The site on this bacterial polymerase nucleotidyl transferase domain-containing protein poses a problem of mixed chemistry. Aromatic and aliphatic side chains lie among acids and bases, so a partner has to cover greasy surface without stranding the polar groups beside it. The binder is a helical miniprotein of 75 residues. Every structure and binding outcome here is computed, and none is measured by experiment.

Target sequence: MAQIDPSVIKKASTALRVVSRLASVDGAYLFGSQVEGMSDPWSDIDLAVFVEDFEKWNLRDWVRASVEVQKEAGDDVEVHFFPATALRERDPAGFAAWILTHGVDMRVVANCALSS

Starting binder: SEEARRRIERYGEEMRYFHRMLVDAASSAGSSSSSSSSLSAAFEAVIESFDPDDRAIVKRLFPRQMEKYDAFLNQ

Substitutions are always in the binder, and the residues they contact are the target's. The starting design is the first running best.

## Trial 1: positions 10, 54 and 65

Phenylalanine goes in place of Arg10, which lies against target Phe95 and Trp98. Glutamate replaces Asp54, paired with Lys71, and tyrosine replaces Gln65, beside Trp62. The predicted outcome is essentially no change in binding. Phe10 settles among aromatic rings and Tyr65 hydrogen-bonds to target Glu78, but Glu54 approaches the like charge of Glu68. Gains and costs may cancel.

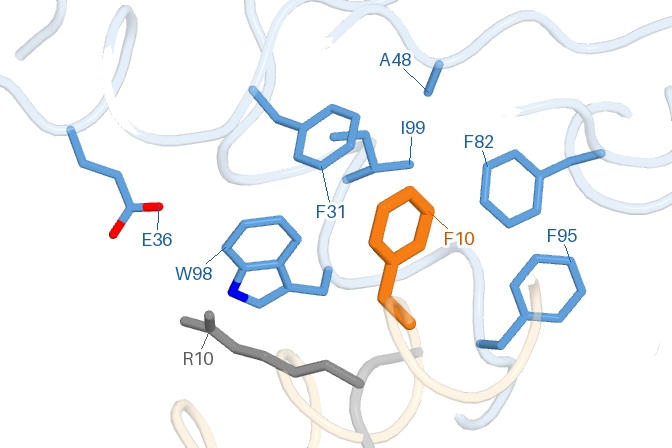
Phenylalanine in place of Arg10 near target Phe31, Phe95 and Trp98, with the old side chain gray, the new orange and target residues blue. Throughout, dashed lines are the polar contacts of just the one model drawn; only those that persist from model to model count as bonds in the text.

## Trial 2: positions 10, 57 and 61

Lysine goes in place of Arg10, glutamine in place of Ile57 and phenylalanine in place of Leu61. The latter two originals both rest on target Val67. This variant is expected to bind about equally well. Lys10 hydrogen-bonds to target His80 and Gln57 to Gln70, while Phe61 meets Val63 and Ser66. The new polar contacts may offset lost packing.

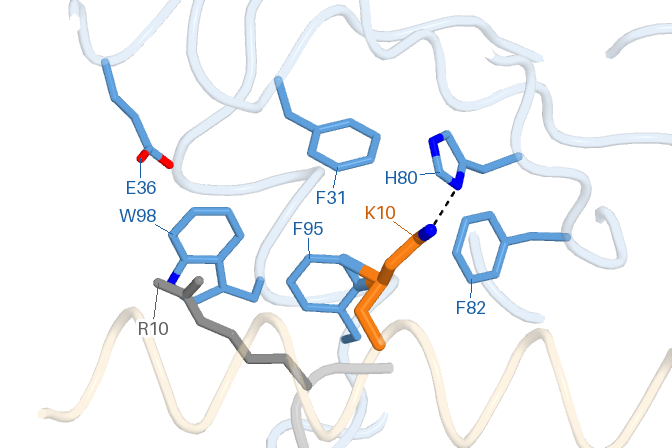
Lysine in place of Arg10, near target Phe31, His80 and Phe95.

## Trial 3: positions 18, 46 and 61

Leucine replaces Phe18, which covers target Leu59 and Trp62. Isoleucine replaces Val46, against Leu59 and Val63, and valine replaces Leu61, against Ser66 and Val67. The modelled interaction suffers. Ile46 keeps its partners, but Leu18 and Val61 only graze the target, suggesting that the smaller side chains leave hydrophobic surface uncovered.

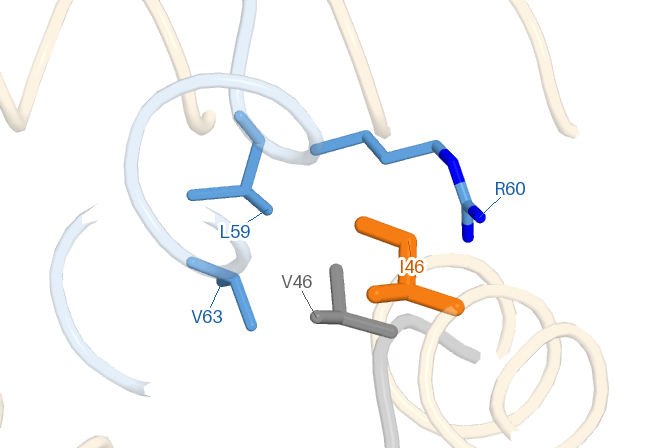
Isoleucine in place of Val46, near target Leu59, Arg60 and Val63.

## Trial 4: positions 14, 18 and 21

Aspartate goes in place of Glu14, which hydrogen-bonds to target His80. Isoleucine replaces Phe18, and arginine replaces Met21, which nestles among Phe54, Asn58, Leu59 and Trp62. Predicted binding drops steeply. No reliable pose emerges. Burying a charge at position 21 is a plausible cost, though any of the substitutions could contribute.

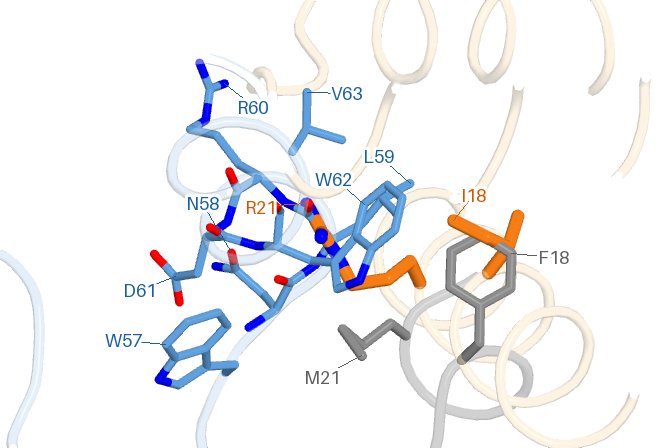
Arginine in place of Met21 and isoleucine in place of Phe18, laid onto the earlier pose near target Leu59 and Trp62.

## Trial 5: positions 18, 20 and 22

Isoleucine again replaces Phe18. Leucine replaces Arg20, which hydrogen-bonds to the target backbone at Glu55 and Trp57, and arginine replaces Leu22, a neighbour of Leu59. The mutant should bind less avidly than the running best, by prediction. None of the new residues holds a lasting contact, and the binder shifts. Leucine cannot make arginine's hydrogen bonds, and arginine probably suits Leu59 poorly.

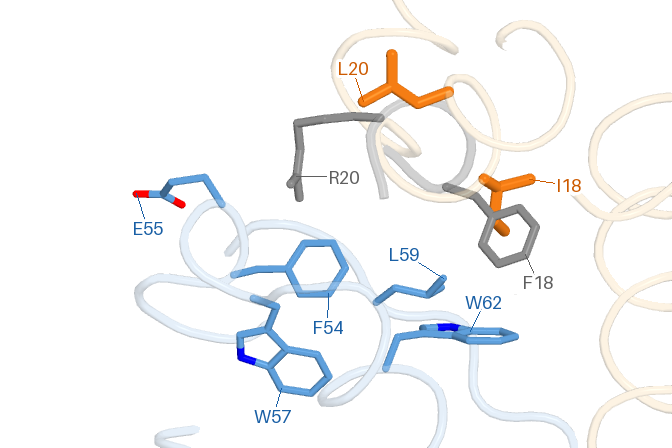
Leucine in place of Arg20 and isoleucine in place of Phe18, near target Glu55, Trp57 and Leu59.

## Trial 6: positions 13, 14 and 58

Aspartate goes in place of Glu13, which only brushes the region of target Phe95. Proline replaces Glu14, the partner of His80, and phenylalanine replaces Val58, against Val63. The computed outcome for target engagement is a loss. Phe58 reaches more surface and Pro14 meets target Phe82 and Phe95, but the hydrogen bond from position 14 is gone. Proline may also strain the first helix.

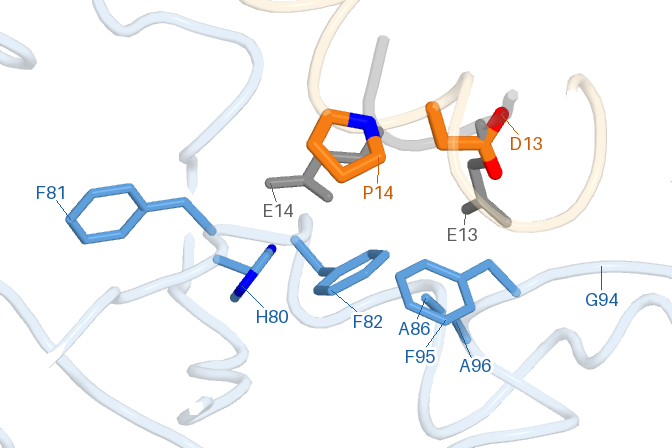
Proline in place of Glu14 and aspartate in place of Glu13, near target His80, Phe82 and Phe95.

## Trial 7: positions 13, 18 and 68

Methionine replaces the peripheral Glu13, leucine replaces Phe18, and tyrosine replaces Lys68, which forms a salt bridge with target Glu78. The prediction is a worse binder. Met13 gains target Phe82 and Pro83, and Tyr68 hydrogen-bonds to Glu78, but Leu18 reaches only Trp62. The additions apparently fail to repay the lost ring and ion pair.

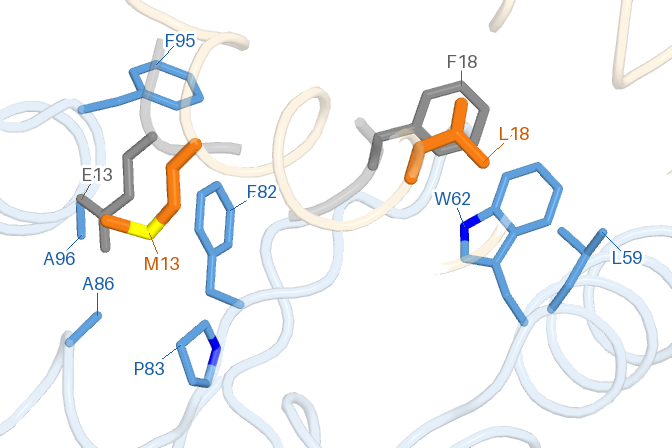
Methionine in place of Glu13 and leucine in place of Phe18, near target Leu59, Trp62, Phe82 and Pro83.

## Trial 8: positions 10, 17 and 64

Aspartate goes in place of Arg10, beside target Phe95 and Trp98. Asparagine replaces Tyr17, which rests on Phe54 and Pro83, and histidine replaces Arg64, paired with Asp44. The predicted interaction suffers badly. The pose is too uncertain to interpret, but short polar groups at positions 10 and 17 would be poor cover for aromatic surface.

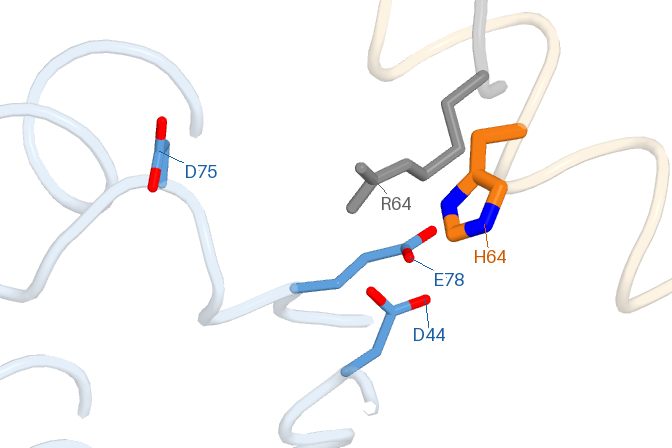
Histidine in place of Arg64, near target Asp44, Asp75 and Glu78.

## Trial 9: positions 14, 18 and 20

Tyrosine goes in place of both Glu14 and Arg20, the hydrogen-bonding partners of target His80 and the backbone near Trp57. Leucine replaces Phe18. Modelled binding falls sharply. The binder moves: Tyr14 lies on target Phe82, Leu18 touches only Trp62, and Tyr20 finds no stable partner. The lost hydrogen bonds may have helped position the helix.

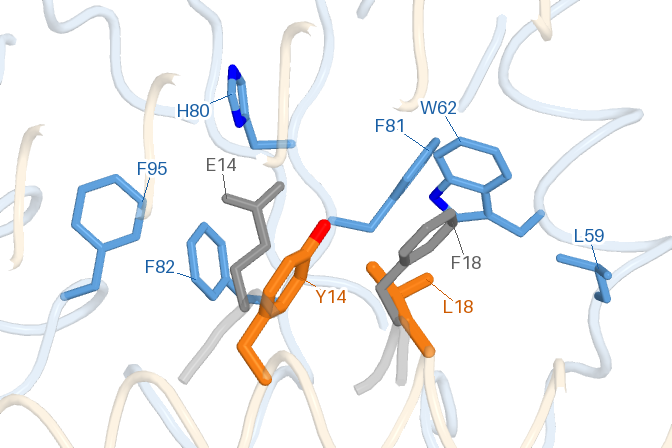
Tyrosine in place of Glu14 and leucine in place of Phe18, near target Trp62, His80 and Phe82.

## Trial 10: positions 46, 48 and 61

Leucine replaces Val46, against target Leu59 and Val63. Arginine replaces Glu48, which has no regular contact, and isoleucine replaces Leu61, against Ser66 and Val67. This mutant is predicted to bind more avidly, and it becomes the running best with all three substitutions. Leu46 adds target Arg60, Ile61 adds Trp62 and Gln70, and Arg48 stays clear. Fuller packing along the target helix is a likely reason, though the credit cannot be divided.

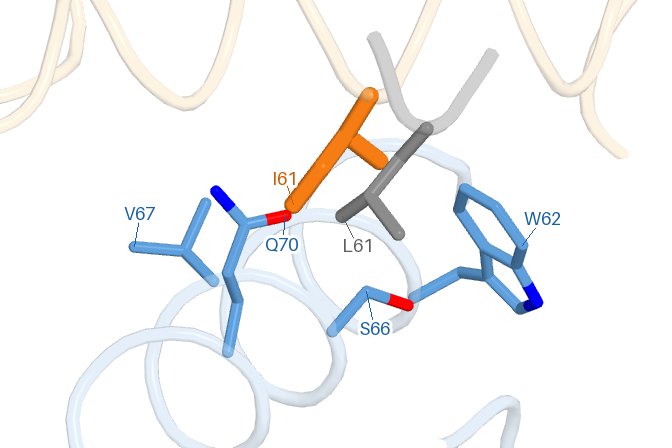
Isoleucine in place of Leu61, near target Trp62, Ser66, Val67 and Gln70.

## Trial 11: positions 10, 18 and 25

Lysine goes in place of Arg10, now also paired with target Glu36. Tyrosine replaces Phe18 and aspartate replaces Ala25, both neighbours of Leu59. The predicted outcome is a large loss. No dependable pose results. Lys10 was tolerated in trial 2, so suspicion falls on the hydroxyl and carboxylate introduced beside target Leu59.

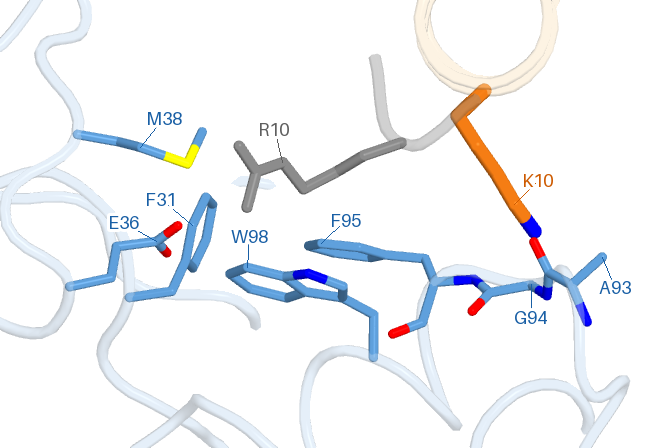
Lysine in place of Arg10, laid onto the earlier pose near target Glu36, Phe95 and Trp98.

## Trial 12: positions 10, 14 and 32

Alanine replaces Arg10, against target Glu36, Phe95 and Trp98. Threonine replaces both Glu14, against His80 and Phe82, and Ser32, a loop residue with no lasting contact. The result is a much weaker predicted binder. Its placement is uncertain, but Ala10 and Thr14 are probably too short to reach the former partners.

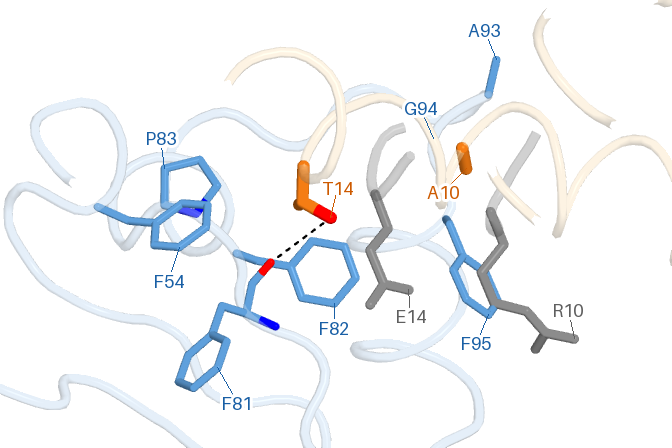
Alanine in place of Arg10 and threonine in place of Glu14, near target Phe82 and Phe95.

## Trial 13: positions 10, 46 and 62

Glutamine goes in place of Arg10, against target Glu36, Phe95 and Trp98. Valine returns in place of Leu46, which touches Leu59, Arg60 and Val63, and leucine replaces Phe62, beside Leu59. The computed interaction benefits, and this variant becomes the running best. Gln10 lies against target Phe31 and Phe95 and hydrogen-bonds to His80. Leu62 meets Val63, while binder Phe43 reaches Leu59. Lys10 made similar contacts in trial 2 without a gain, so repacking may matter too. Evidently Leu46 is dispensable here.

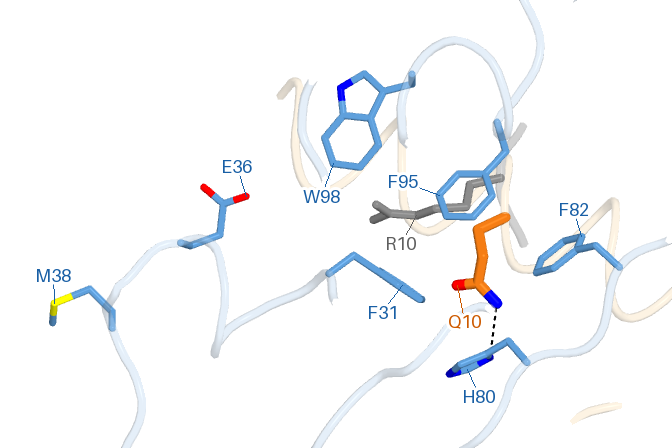
Glutamine in place of Arg10, near target Phe31, His80 and Phe95.

## Trial 14: positions 22, 54 and 57

Valine replaces Leu22, beside target Leu59. Tryptophan replaces Asp54, now paired with Arg64 and Lys71, and phenylalanine replaces Ile57, against Val67, Gln70 and Lys71. Predicted binding drops heavily. Both new rings find the target helix, but the pose shifts, the salt bridges disappear and Val22 loses contact. Added bulk seems a poor exchange for matched charge.

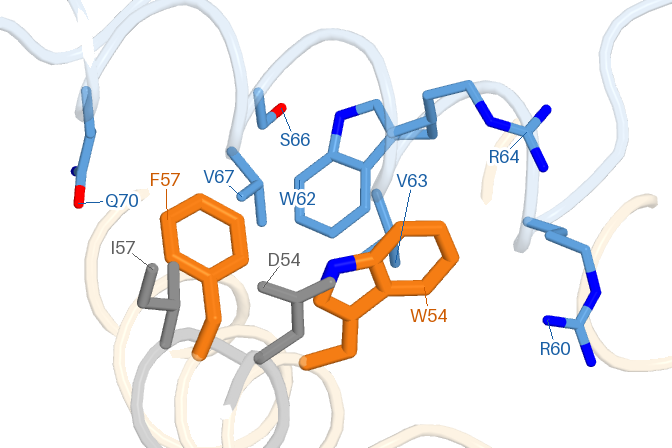
Tryptophan in place of Asp54 and phenylalanine in place of Ile57 near target Arg64 and Val67, with the old binder laid onto the new pose.

## Trial 15: positions 21, 46 and 64

Valine goes in place of Met21, which spans target Phe54 to Trp62. Glutamine replaces Val46, against Leu59 and Val63, and lysine replaces binder Arg64, now only grazing Asp75. The mutant is expected to bind far less avidly. Lys64 pairs with target Asp44 and Glu78, but the binder shifts, with Val21 retaining only Asn58 and Gln46 only Leu59. The salt bridges apparently cannot replace central packing.

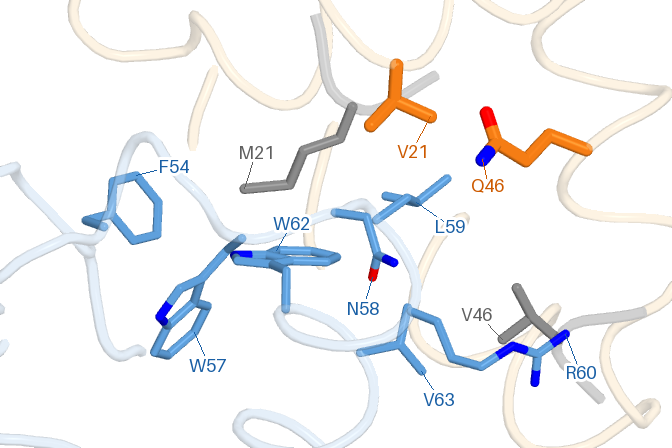
Valine in place of Met21 and glutamine in place of Val46, near target Asn58, Leu59 and Val63.

## Trial 16: positions 21, 57 and 65

Valine again replaces Met21. Aspartate replaces Ile57, against target Val67, Gln70 and Lys71, and tryptophan replaces Gln65, beside Trp62. The modelled outcome is a loss. Trp65 adds a hydrogen bond to target Ser66, but Val21 misses Phe54 and Trp57, and Asp57 keeps only Val67. Reduced reach is a likely cost at both positions.

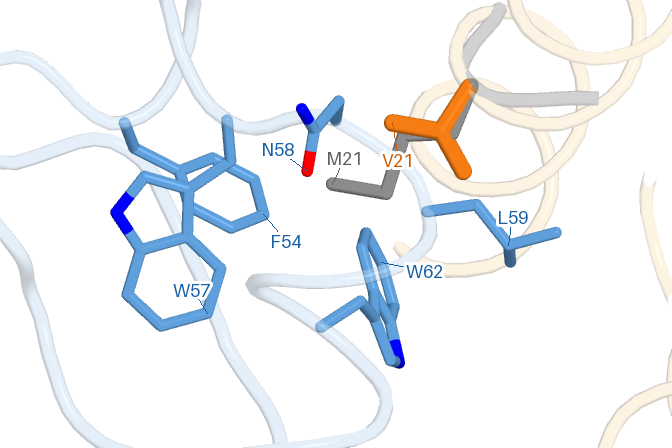
Valine in place of Met21, near target Phe54, Trp57, Leu59 and Trp62.

## What the target asks of a binder

The best design overall comes from trial 13. It differs from the start by Gln10, Arg48, Ile61 and Leu62, and is predicted to bind far better, with a confidently modelled interface.

Final binder: SEEARRRIEQYGEEMRYFHRMLVDAASSAGSSSSSSSSLSAAFEAVIRSFDPDDRAIVKRILPRQMEKYDAFLNQ

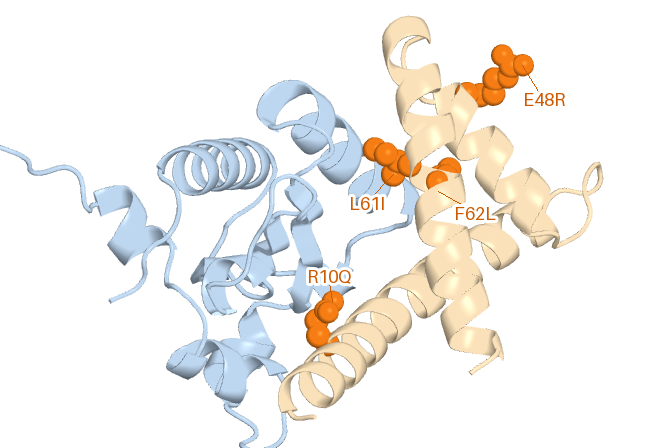
The final complex, with the target pale blue, the binder pale orange and side chains that differ from the start as orange spheres.

The predictions favor close hydrophobic cover of target Leu59, Trp62, Val63 and Val67. In the binder, that means phenylalanine at 18, methionine at 21, tyrosine at 17 against target Phe54 and Pro83, and aliphatic side chains at 22, 46, 57, 58, 61 and 62. Every variant that replaces Phe18, Met21 or Glu14 fares worse, although no substitution is tested alone.

Around this core, the predictions favor matched polar groups: binder Gln10 and Glu14 at target His80, Asp54 between target Arg64 and Lys71, and Lys68 at target Glu78. Position 10 accepts several long side chains, whereas short ones appear only in large losses. The changes to avoid are charges beside target Leu59, shorter residues in the core, and aromatic bulk bought at the cost of a salt bridge or hydrogen bond.